# Side-chain substitutions in a nanobody against an Amycolatopsis anti-sigma factor antagonist

The chemical problem at this site was to cover a hydrophobic patch bordered by both positive and negative charges. On the target, an anti-sigma factor antagonist from Amycolatopsis, helices presented leucine and isoleucine side chains alongside several arginines, next to a loop carrying acidic residues.

Target sequence: MAPRPPLELLRIVSKPAGDGVAEIALTGEIDLSTTPQLDASLNEAFSPPKPKLVLLDMSGVQFLASAGMASLLRARDQARCDGVLLRLCALQQPVRRSLSLIGLDHELVIRESVEVARQDWVGEVS

Starting nanobody: DVQLQESGGGLVQAGGSLRLSCAASGSVDSLMMMGWWRQAPGKEREFVARIMSSGSTRLADSVKGRFTISIDSAENTLALQMNRLKPEDTAVYYCFALTDSAYWGQGTQVTVSS

Predicted complex (target, then binder):
Amino acid sequence: MAPRPPLELLRIVSKPAGDGVAEIALTGEIDLSTTPQLDASLNEAFSPPKPKLVLLDMSGVQFLASAGMASLLRARDQARCDGVLLRLCALQQPVRRSLSLIGLDHELVIRESVEVARQDWVGEVS
Amino acid sequence: DVQLQESGGGLVQAGGSLRLSCAASGSVDSLMMMGWWRQAPGKEREFVARIMSSGSTRLADSVKGRFTISIDSAENTLALQMNRLKPEDTAVYYCFALTDSAYWGQGTQVTVSS
Repeated sequence: MAPRPPLELLRIVSKPAGDGVAEIALTGEIDLSTTPQLDASLNEAFSPPKPKLVLLDMSGVQFLASAGMASLLRARDQARCDGVLLRLCALQQPVRRSLSLIGLDHELVIRESVEVARQDWVGEVS
Repeated sequence: DVQLQESGGGLVQAGGSLRLSCAASGSVDSLMMMGWWRQAPGKEREFVARIMSSGSTRLADSVKGRFTISIDSAENTLALQMNRLKPEDTAVYYCFALTDSAYWGQGTQVTVSS
């Protein structure tokens, strides 16, 4: 009988893309028990040298509780202070609905995909 | 931790006005948002209005033009001015605050009679 793998409620993969863009892929649930992991990853992403754009790929996020919303709003405030663009990408419908129900869907910049959000920063104008 | 104290509820005739207040105390330096939700008997709690620490406001469509939300940031006191009240506004109104956690008040009853 093989042991069951540990339950991982939130998996985070950070992808430094170069060119001033940082991508963080999130999979699972964002709530009070998992926000310390999210906060740590966001703090790392904002550490010098700071990116120009941080992309949160939320395509794998199934649930977002109020503690997670607080973490994202703090990250938005940090991004504003640092002159960094922050984008939430590929929200599943339940997560988008959760933000709308408490009136936060316009306080965070949401894009339909990572690819669309990447267009918010173009390093050089041609 | 944040403590929320609502006041200002009561009985009012349709077409009247009422002003709700919510005083926030405790660990209020990290307040990001405050707002009002309401719950009528047998219904789900619904969003009414919220104000961000930046001053940005949002109101539910059902109350736009009739309700105004404001905050006295020096005293961390949230207010909801409710004008042209209707019987369907009858509900318990809950103050809400978001910091690193969500906090709810005990609620204040608003009853609008015809």

All structures and binding changes here were computed, and none was observed experimentally. Numbering runs sequentially along each chain, without an antibody scheme.

Initially, the nanobody's M32 and M33 (CDR1) rested against the target's L73, R74 and L104, while framework W37 and F47 covered target I102. CDR2 engaged the acidic loop, and L98 in CDR3 touched target S66.

## Candidate 1: M52H+R58N

Against the target, M52H+R58N was predicted to perform far worse than the running best, still the starting design. In CDR2, M52 had packed against target L73, L104 and E107, while R58 had salt-bridged to D105 and hydrogen-bonded to H106. The variant had no reliable pose. Losing either the hydrophobic surface or the positive charge could have been responsible.

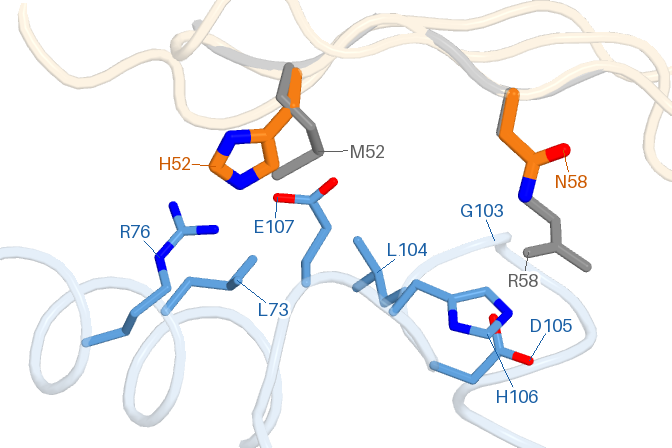
M52H+R58N laid onto the earlier pose near target L73, L104 and D105, with old side chains gray, new ones orange and target residues blue. Here and below, any dashes link polar atoms that lie close in one sampled model; the discussion ignores those that don't recur across predictions.

## Candidate 2: T99N+D100L

The interaction made by T99N+D100L lost a great deal of predicted strength. Both CDR3 residues had only grazed the target, T99 at A70 and D100 at A67, A70 and R74. Such light contacts did not explain the loss, and the variant could not be placed with confidence.

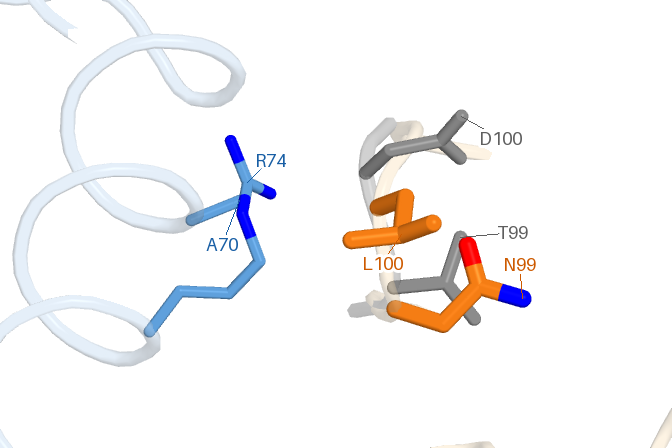
T99N+D100L near target A70 and R74.

## Candidate 3: M32H+A102T

As for M32H+A102T, the binder ended up with weaker predicted binding. M32 had packed on target L73 and R74, whereas histidine kept only L73, perhaps because a polar ring suited that surface less. CDR3 position 102 just brushed target S66 both before and after.

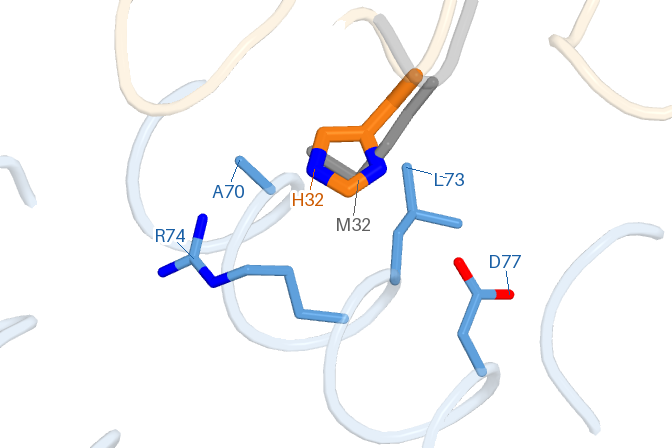
M32H beside target A70, L73, R74 and D77.

## Candidate 4: L98F+T99S

What L98F+T99S did, basically, was leave predicted binding about as it was. Phenylalanine extended the leucine's contact with target S66 to M69, A70, L73 and I102, while serine skimmed A70 as threonine had. The broader packing brought no net advantage, and the pair was not kept.

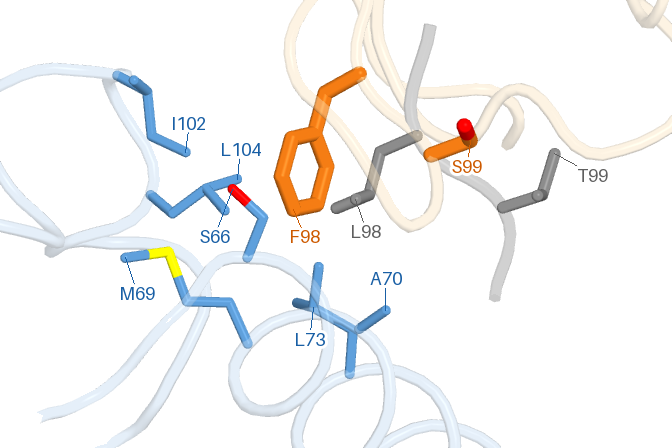
L98F+T99S with target S66, M69, A70, L73 and I102.

## Candidate 5: M52L+S56T

In comparison to the running best, M52L+S56T showed a predicted loss of affinity. The pose was too uncertain to tell what became of M52's packing or the hydrogen bond from S56 (CDR2) to target E107. Both replacements were conservative but added branching, which may have fitted poorly.

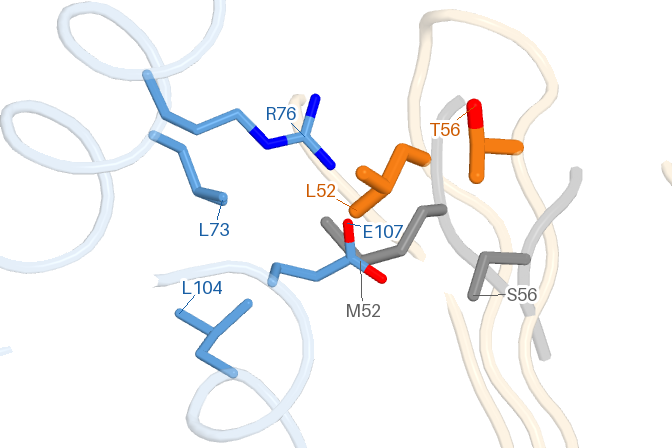
M52L+S56T near target L73, R76, L104 and E107.

## Candidate 6: L98R

Variant L98R was computed to be strongly affinity-lowering. Leucine had lain against target S66, and arginine gave no dependable pose. Since phenylalanine here had reached a largely nonpolar surface, the likely difficulty was burying a charge without a partner.

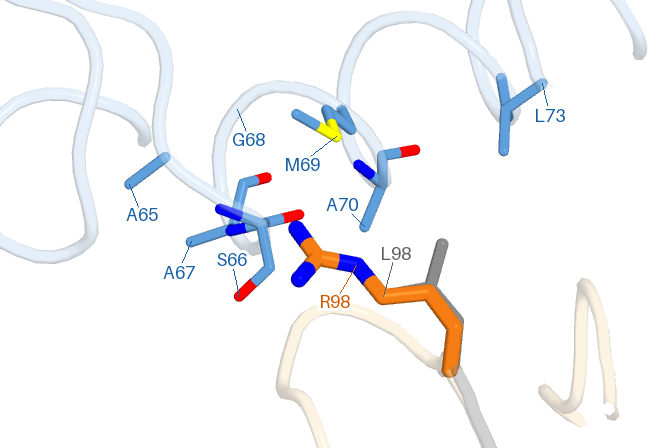
L98R laid onto the earlier pose beside target S66, M69, A70 and L73.

## Candidate 7: D100W

Against the target, D100W was predicted to perform worse than the running best. Aspartate's light contacts with target A67, A70 and R74 gave way to an uncertain pose. Both substitutions tried here had removed an acid near R74, so the charge may have helped, although added bulk could also explain it.

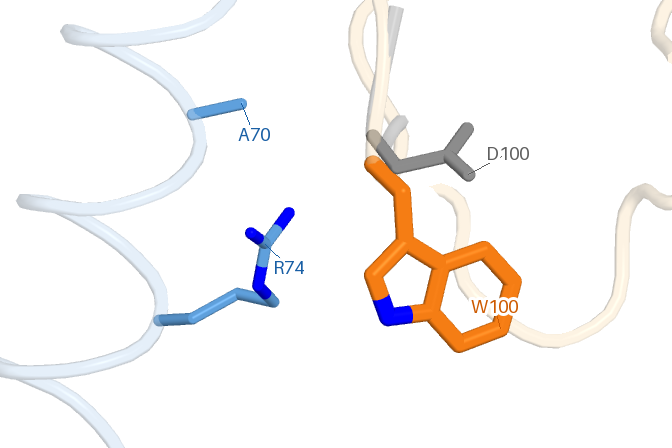
D100W near target A70 and R74.

## Candidate 8: M32L

The interaction made by M32L gained predicted strength over the running best. Leucine preserved methionine's packing on target L73 and R74 and added A70. Its compact, forked side chain probably fitted the helix face more closely. This became the running best.

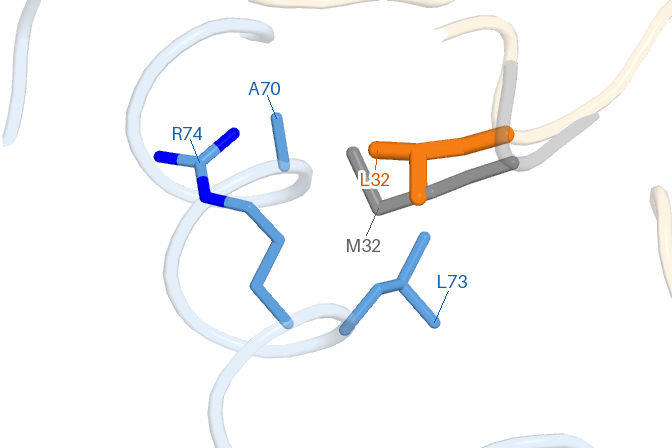
M32L against target A70, L73 and R74.

## Candidate 9: L32V+R58A

With L32V+R58A, the binder ended up binding far worse in the model. The shorter valine lost target A70. Alanine gave up R58's packing on target H106 and only grazed I102. The nanobody's M33 and W37 also lost target L104 and L101, respectively, so the disruption extended beyond the two shortened side chains.

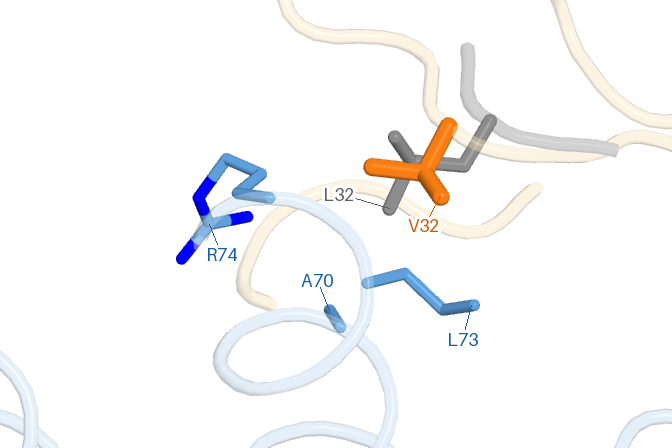
L32V beside target A70, L73 and R74.

## Candidate 10: T99S+A102L

What T99S+A102L did was boost predicted binding. The new leucine retained the backbone hydrogen bond to target S66 and added packing on target I102, plausibly extending the hydrophobic cover. Position 99 still brushed A70 and R74.

Elsewhere, the nanobody's F47 took over target L101 from W37, R50 gained packing on G103, and D100 lost a salt bridge to R74. Neither substitution was tested alone, and both were carried into the running best.

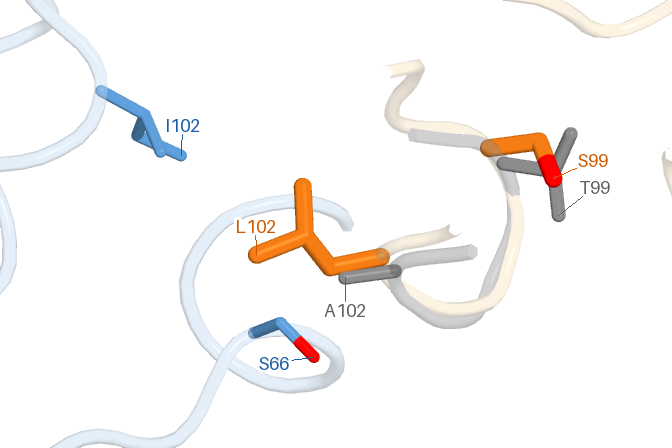
T99S+A102L with target S66 and I102.

## Candidate 11: M52D+R58A

Compared with the running best, M52D+R58A showed a large loss of predicted affinity. Aspartate formed a salt bridge with target R76, but abandoned methionine's packing and sat near the like-charged E107. Alanine still touched target H106 without arginine's hydrogen bond, and the nanobody's M33 and W37 lost target I102. The new ion pair apparently could not make up for these changes.

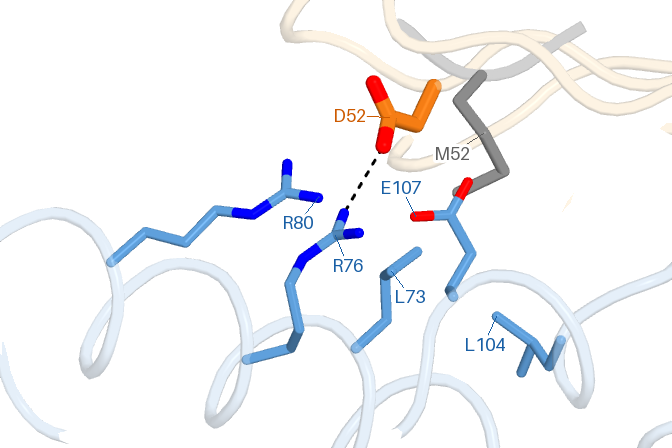
M52D among target L73, R76, R80, L104 and E107.

## Candidate 12: L32I+L102S

Variant L32I+L102S was predicted to be sharply affinity-lowering. Isoleucine held target A70 and L73 but lost R74. Serine hydrogen-bonded to target S66 but no longer covered target I102, and the nanobody's F47 came away from L101, I102 and G103. Its D100 regained the R74 salt bridge, which seemed poor compensation for the lost packing.

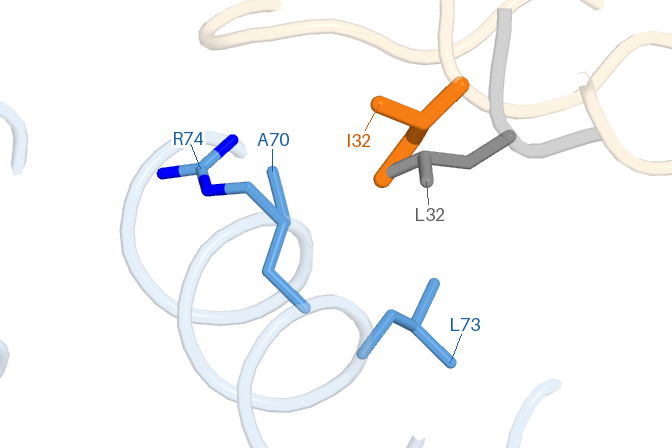
L32I beside target A70, L73 and R74.

## Candidate 13: M33R+L102I

M33R+L102I performed far worse than the running best in the prediction. M33 had packed on target I102 and L104, and the nanobody's L102 had shared I102. No trustworthy pose emerged. Placing a charge against hydrophobic residues was a plausible cause, but the isoleucine's different branching could also have mattered.

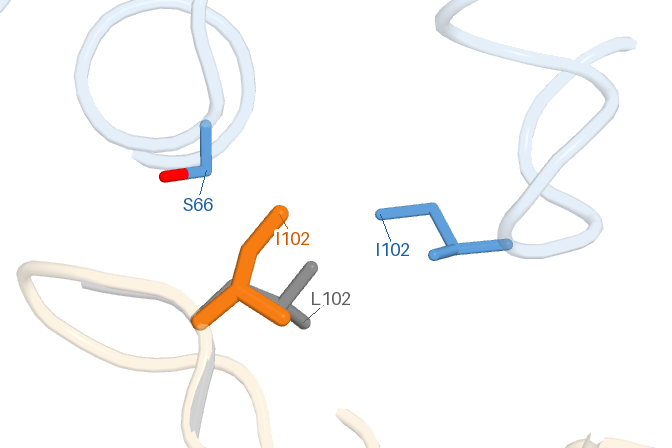
L102I laid onto the earlier pose near target S66 and I102.

## Candidate 14: S56D+S101G

The interaction made by S56D+S101G lost predicted strength. Serine's hydrogen bond to target E107 was replaced by two neighboring negative charges, which presumably repelled. Glycine at CDR3 position 101 kept the faint contact with target S66, though it may have loosened the loop.

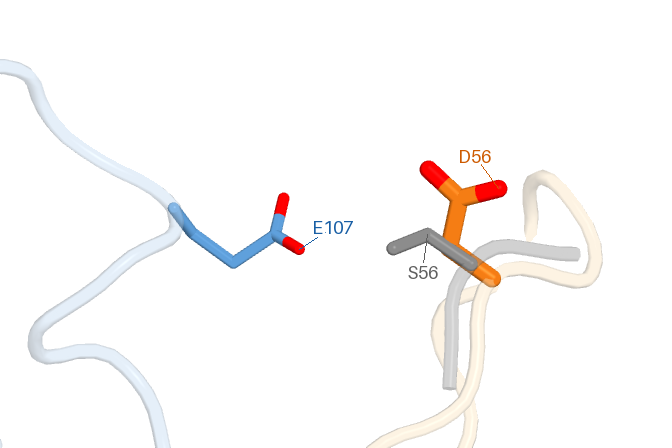
S56D next to target E107.

## Candidate 15: L32I+M52F

As for L32I+M52F, the binder ended up with much weaker predicted binding. Isoleucine touched only target A70, losing L73 and R74. Phenylalanine kept methionine's partners, but the nanobody's S56 lost its hydrogen bond to E107, and R50 and L98 lost some packing. The bulkier ring or isoleucine's branch near the backbone may have shifted the fit.

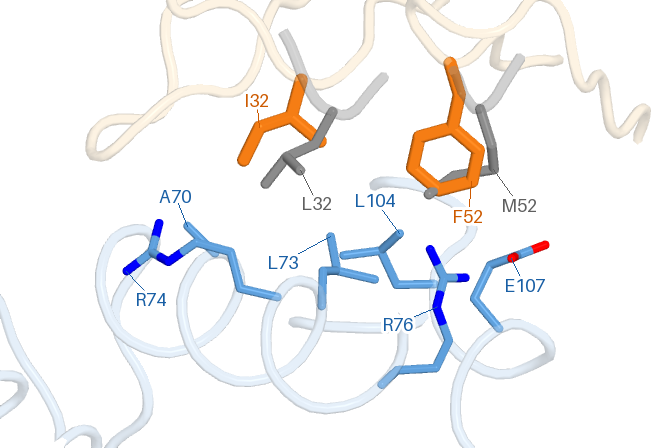
L32I+M52F with target A70, L73, R74, L104 and E107.

## Candidate 16: S56R+S101K

What S56R+S101K did was raise predicted affinity. Arginine replaced serine's hydrogen bond to target E107 with a salt bridge, despite lying close to the positive R76 and R80. Lysine only brushed target S66 and A67. The aspartate variant had gone the other way, suggesting a preference for positive charge at 56, although position 101 changed both times. Both substitutions were kept.

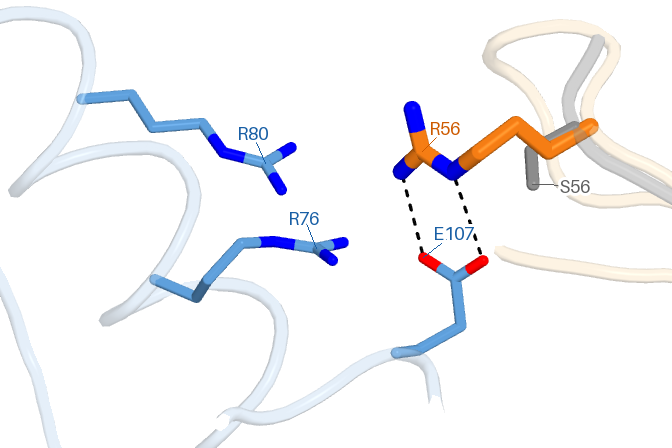
S56R among target R76, R80 and E107.

## The resulting design

The best design overall combined M32L, S56R, T99S, S101K and A102L. It was predicted to bind far better than the start, with a confidently modelled interface.

Final sequence: DVQLQESGGGLVQAGGSLRLSCAASGSVDSLLMMGWWRQAPGKEREFVARIMSSGRTRLADSVKGRFTISIDSAENTLALQMNRLKPEDTAVYYCFALSDKLYWGQGTQVTVSS

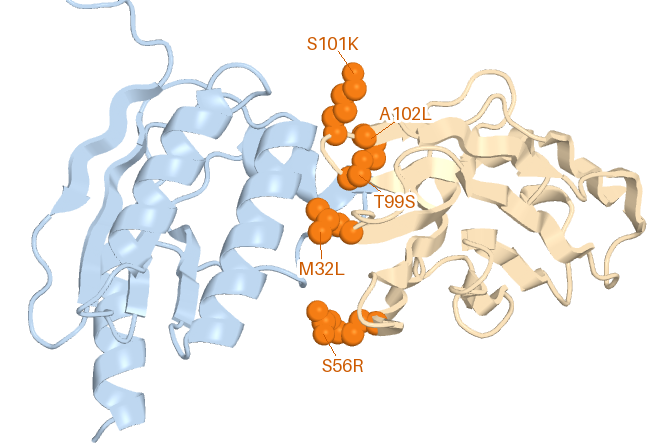
The final complex, with the target pale blue, the nanobody pale orange and side chains differing from the start as orange spheres.

## What this target wants from a binder

The predictions favored well-fitted hydrophobic cover in two places. Target A70, L73 and R74 suited leucine at nanobody position 32, the only substitution that helped on its own. Target L101, I102 and L104 were covered by the nanobody's M33, W37, F47, M52, F96 and L102. Methionine remained the choice at 52, though its alternatives were all tested in pairs, and position 98 accepted leucine or phenylalanine.

At the acidic loop, the predictions favored arginines, with nanobody R50 and R56 pairing with target E107, and R58 engaging D105 and H106. A salt bridge from framework E44 to target R97 and backbone hydrogen bonds from CDR3 to S66 and R74 completed the interface.

They disfavored arginine at 98 and tryptophan at 100. Paired substitutions also argued against charge at 33 or 52, an acid at 56, removing R58, and histidine, valine or isoleucine at 32. Extra contacts or a new salt bridge did not guarantee a predicted gain, particularly when existing packing was lost.